# Designing a nanobody against SpoVG

The target was the bacterial septation protein SpoVG: MSGIEITEIKIYPFDTSGVGGKTLAMAEITVNNALLIRGFRVIQTKSGGLFVGFPSVKGKDGKWRDQVAAIDNLAQTTIRDRIIEEYKNYGA

The starting nanobody, numbered sequentially along its chain, was: EVQLQASGGGLVQAGGSLRLSCAASRSSGIIIDEGWYRQAPGKQRELVASIDYDGSTIYPDSVKGRFAISRDNAENTVYLQMNSLKPEDTAVYYCNTDLSDGRDFWGQGTQVTVSS

All structures and binding outcomes here are computational predictions, not experimental measurements.

## Round 1

Proline in place of the binder's Asp52 (CDR2) and arginine in place of Ser100 (CDR3) appeared in the model to impair binding. Neither this variant nor the starting design docked convincingly, so no contacts could explain the difference.

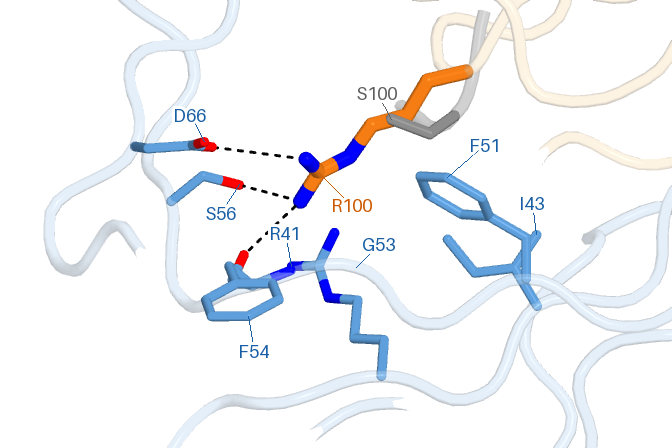
Arginine in place of Ser100, with target residues including Arg41, Phe51 and Asp66 (old side chain gray, new orange, target blue). Each close-up shows one of several predicted models, with close polar atoms joined by dashes; the text goes by what most predictions agree on, which may be fewer bonds.

## Round 2

With asparagine in place of Asp33 (CDR1) and isoleucine in place of Asn96 (CDR3), the predicted binding was looser than the starting design's. The placement remained uncertain.

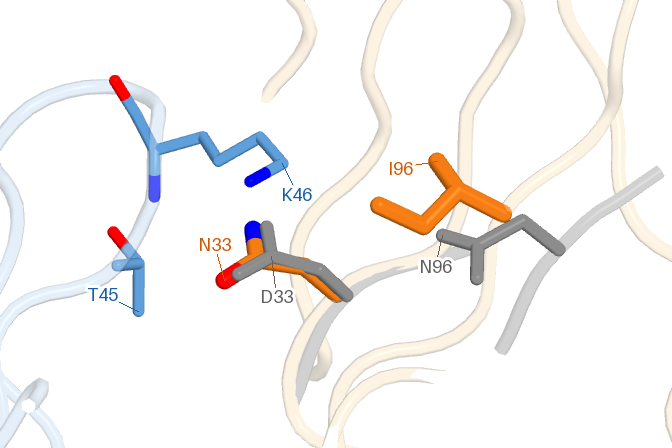
Asparagine at 33 and isoleucine at 96, with target Thr45 and Lys46.

## Round 3

Valine in place of Asp52, glutamine in place of Ser56 (CDR2) and glutamate in place of Asn96 made a predicted weaker binder. Again there was no reliable interface to inspect.

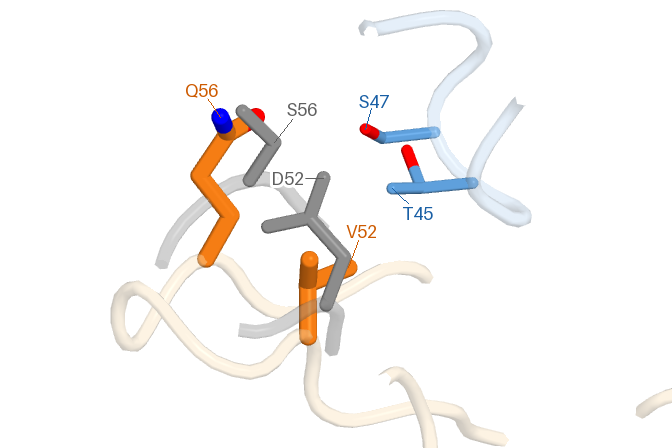
Valine at 52 and glutamine at 56, with target Thr45 and Ser47.

## Round 4

Incorporating tyrosine in place of Ile32 (CDR1), glutamate in place of Asp98 (CDR3) and glutamine in place of Ser100 reduced the computed affinity. The pose was still unresolved, and the starting design remained the running best.

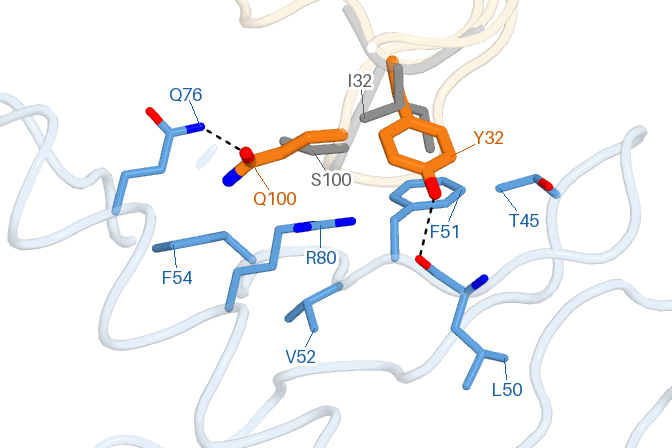
Tyrosine at 32 and glutamine at 100, with target Phe51, Val52 and Phe54, the old binder overlaid on the new pose.

## Round 5

When proline was introduced in place of Ile30 (CDR1), threonine in place of Ser50 (CDR2) and arginine in place of Ser56, predicted binding improved. A credible pose emerged: Pro30 lay against the target's Phe51, Arg56 rested on its Ser47 and Gly49, and Thr50 grazed its Lys46. Proline offers an aromatic ring a nonpolar surface and may also have stiffened CDR1, though no mutation could be credited alone. All three were carried forward.

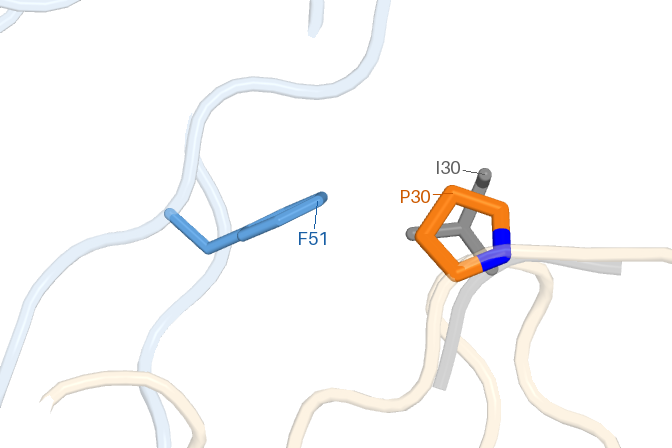
Proline in place of Ile30, with target Phe51.

## Round 6

With arginine in place of Gly29 (CDR1) and aspartate in place of Gly102 (CDR3), the complex was predicted to form more readily. Neither glycine had made a lasting contact. Arg29 now lay against the target's Trp64 and formed a salt bridge with its Asp66, a natural setting for a long cationic side chain. Asp102 brushed the target's Lys22 and Arg41, both opposite in charge to it. This became the running best.

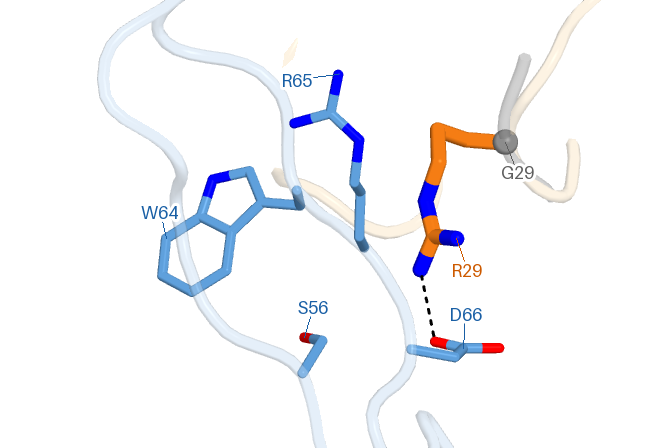
Arginine in place of Gly29, with target Trp64, Arg65 and Asp66.

## Round 7

Histidine in place of Arg29, glycine in place of Pro30 and glutamate in place of Asp98 appeared to impair modelled binding. His29 lost both Trp64 and Asp66, and Gly30 only skimmed Phe51. Glu98 kept the salt bridge to target Lys46 and added one to Lys22, but the binder's Tyr37 and Asn96 lost their hydrogen bonds to Lys46. The losses presumably outweighed the gain.

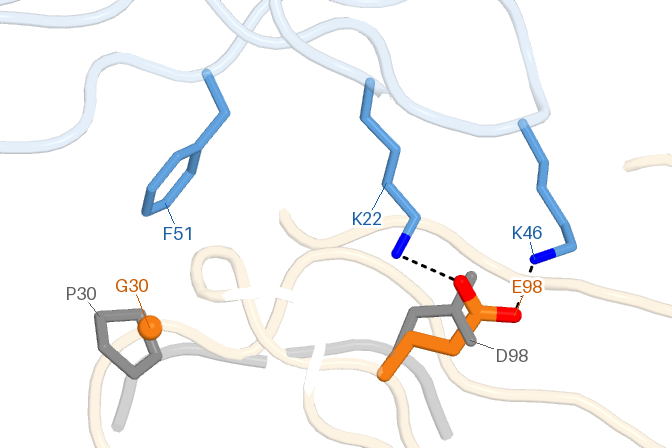
Glutamate at 98 and glycine at 30, with target Lys22, Lys46 and Phe51.

## Round 8

With phenylalanine in place of Tyr53 and glycine in place of Asp54, both in CDR2, predicted binding was on par with the running best. The ring still sat against the target's Thr45, Leu50 and Phe51, and the hydrogen bond to the Leu50 backbone disappeared at little apparent cost. Position 54 stayed out of contact. Neither mutation was kept.

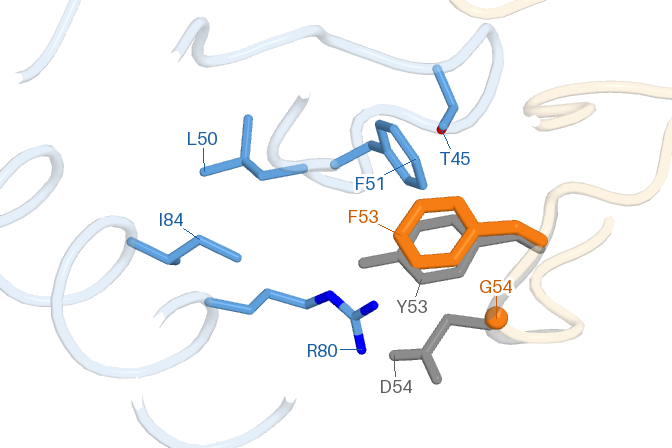
Phenylalanine at 53 and glycine at 54, with target Thr45, Leu50 and Phe51.

## Round 9

Glutamate in place of Asp33, leucine in place of Tyr53 and glutamine in place of Ser100 made a predicted far weaker binder. It no longer docked reliably. Asp33 had nestled against the target's Thr45 and Lys46, hydrogen bonding to the latter's backbone, while Ser100 had touched Phe51 and bonded through its own backbone to Arg41. With the ring at 53 also gone, all three CDRs were disturbed, and the blame could not be divided.

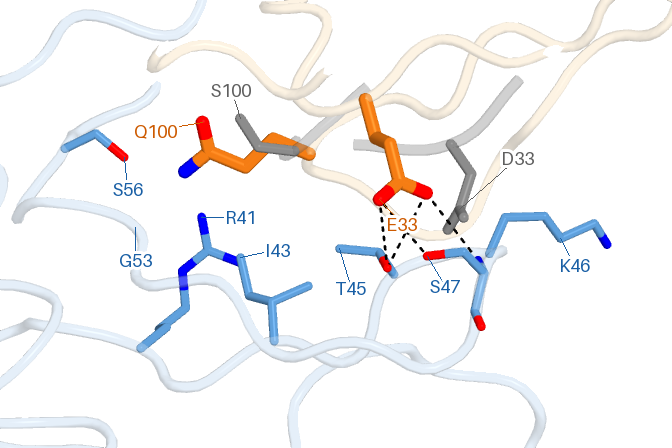
Glutamate at 33 and glutamine at 100, with target Arg41, Thr45 and Lys46.

## Round 10

Incorporating asparagine in place of Tyr53 and threonine in place of Asp98 sharply reduced the computed affinity. The small, polar Asn53 retained Phe51 but lost Thr45 and Leu50. Thr98 still touched target Lys22 but exchanged the Lys46 salt bridge for a hydrogen bond. Lost packing, lost charge or both could account for the drop.

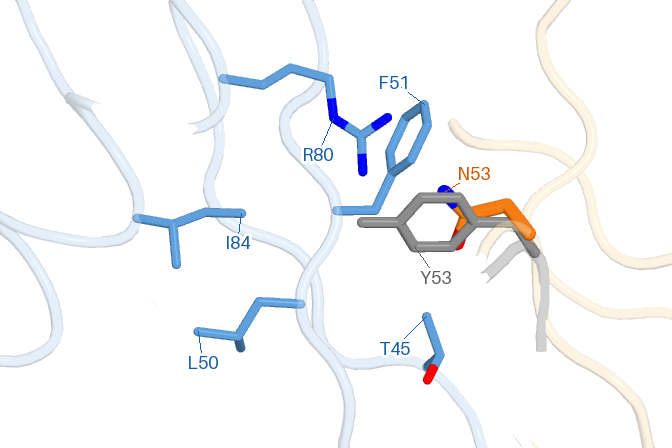
Asparagine in place of Tyr53, with target Thr45, Leu50 and Phe51.

## Round 11

When glutamine went in place of Thr57 (CDR2) and valine in place of Asp101 (CDR3), predicted binding weakened. Position 57 remained out of contact. Val101 still met target Trp64, and both it and the binder's Leu99 gained backbone hydrogen bonds to Lys22. However, Asp98 lost its salt bridge to Lys46, suggesting an unhelpful shift in CDR3.

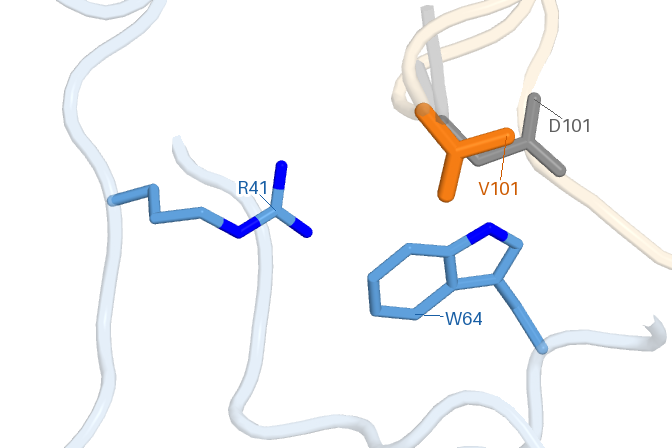
Valine in place of Asp101, with target Arg41 and Trp64.

## Round 12

With tryptophan in place of Asp33 and glutamine in place of Asn96, the complex was predicted to form far less readily. Trp33 additionally reached target Lys22 but gave up the hydrogen bond to the Lys46 backbone. Gln96 let go of Lys46, Asp98 lost its salt bridge there, and the binder's Arg29 came close to the like-charged target Arg41. The larger side chains probably disrupted the polar network around Lys46.

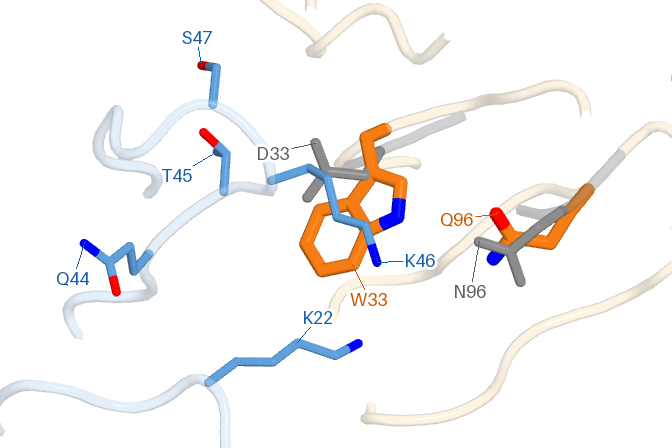
Tryptophan at 33 and glutamine at 96, with target Lys22, Thr45 and Lys46.

## Round 13

Phenylalanine in place of Tyr53, together with valine in place of Ser100, appeared to enhance modelled binding. Phe53 packed as in round 8, and Val100 kept serine's backbone bond to Arg41 and its contact with Phe51. No new contact explained the gain. Since phenylalanine had been in a neutral pair earlier, valine's nonpolar surface against Phe51 was a plausible cause, though untested alone. Both were carried forward.

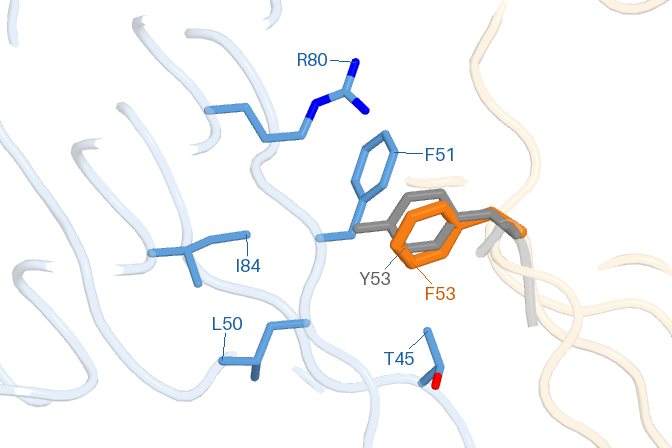
Phenylalanine in place of Tyr53, with target Thr45, Leu50 and Phe51.

## Round 14

With glutamine in place of Asp33, lysine in place of Arg56 and glycine in place of Asp101, predicted binding was far looser than the running best's. The pose became uncertain. The replaced residues had held the target's Thr45 and Lys46, Ser47 and Gly49, and Trp64, respectively, so any could have mattered.

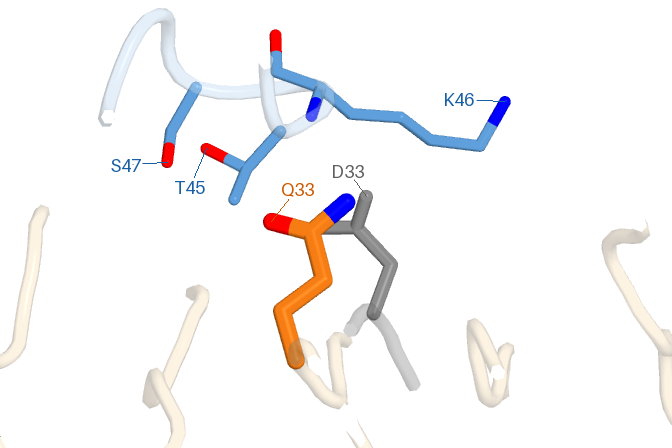
Glutamine in place of Asp33, with target Thr45, Lys46 and Ser47.

## Round 15

Glycine in place of Asp54, leucine in place of Thr57 and lysine in place of Ile58, all in CDR2, made a predicted stronger binder. Lys58 kept isoleucine's contact with target Ser47, and its polar side chain added a hydrogen bond to the Lys46 backbone. Leu57 grazed Ser47, while Gly54 touched nothing. Arg56 traded packing on Ser47 for a backbone hydrogen bond, and Asp52 lost its own bond to that serine. CDR2 may have settled better against this target loop, and the variant became the running best.

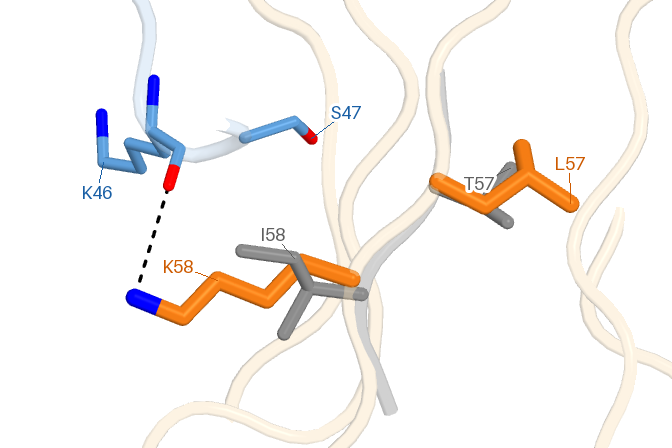
Lysine at 58 and leucine at 57, with target Lys46 and Ser47.

## Round 16

Incorporating phenylalanine in place of Arg29, tyrosine in place of Lys58 and serine in place of Leu99 (CDR3) greatly reduced the computed affinity. Phe29, like histidine before it, lost Trp64 and Asp66. Tyr58 stayed on Ser47 without bonding to Lys46. Ser99 gained a backbone bond to target Lys22, and Asp101 took over the Arg41 salt bridge that Asp102 had by then formed, but these evidently did not compensate.

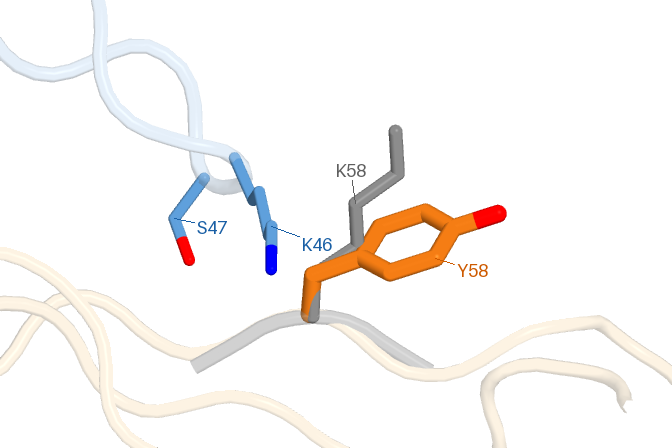
Tyrosine in place of Lys58, with target Lys46 and Ser47.

## The final design

The best design overall combined the mutations of rounds 5, 6, 13 and 15. It had a confidently modelled interface and was predicted to bind far better than the start.

Its sequence was: EVQLQASGGGLVQAGGSLRLSCAASRSSRPIIDEGWYRQAPGKQRELVATIDFGGRLKYPDSVKGRFAISRDNAENTVYLQMNSLKPEDTAVYYCNTDLVDDRDFWGQGTQVTVSS

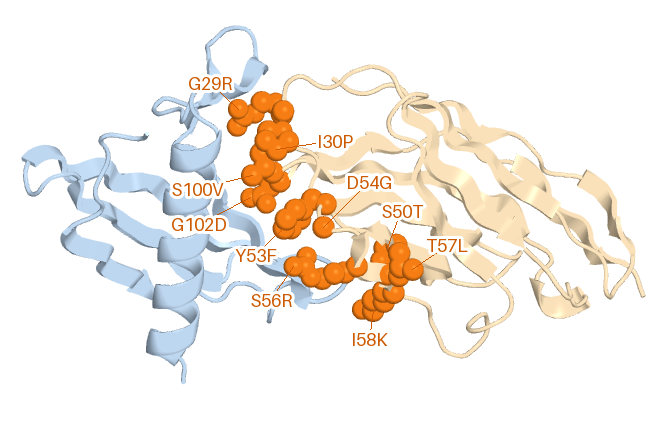
The final complex, with the target pale blue, the binder pale orange and the mutated side chains as orange spheres.

## What SpoVG wants from a binder

The predictions favored nonpolar packing around the target's Phe51, supplied by the binder's Pro30, Ile32, Val100 and an aromatic ring at 53. They also favored complementary charges: binder Asp98 against target Lys22 and Lys46, Asp102 against Arg41, and Arg29 against Asp66. Arg29, Asp101 and Arg103 together covered the target's Trp64. Along the target's Thr45 to Gly49, the preference was for hydrogen-bonding partners, namely Asp33, Asp52, Lys58 and the backbone of Arg56.

The predictions argued against replacing Asp33 or Asn96, putting a ring at 29, removing the ring at 53, or breaking the salt bridge from Asp98 to Lys46. Every variant that did so fared worse in the models, although each also carried other mutations.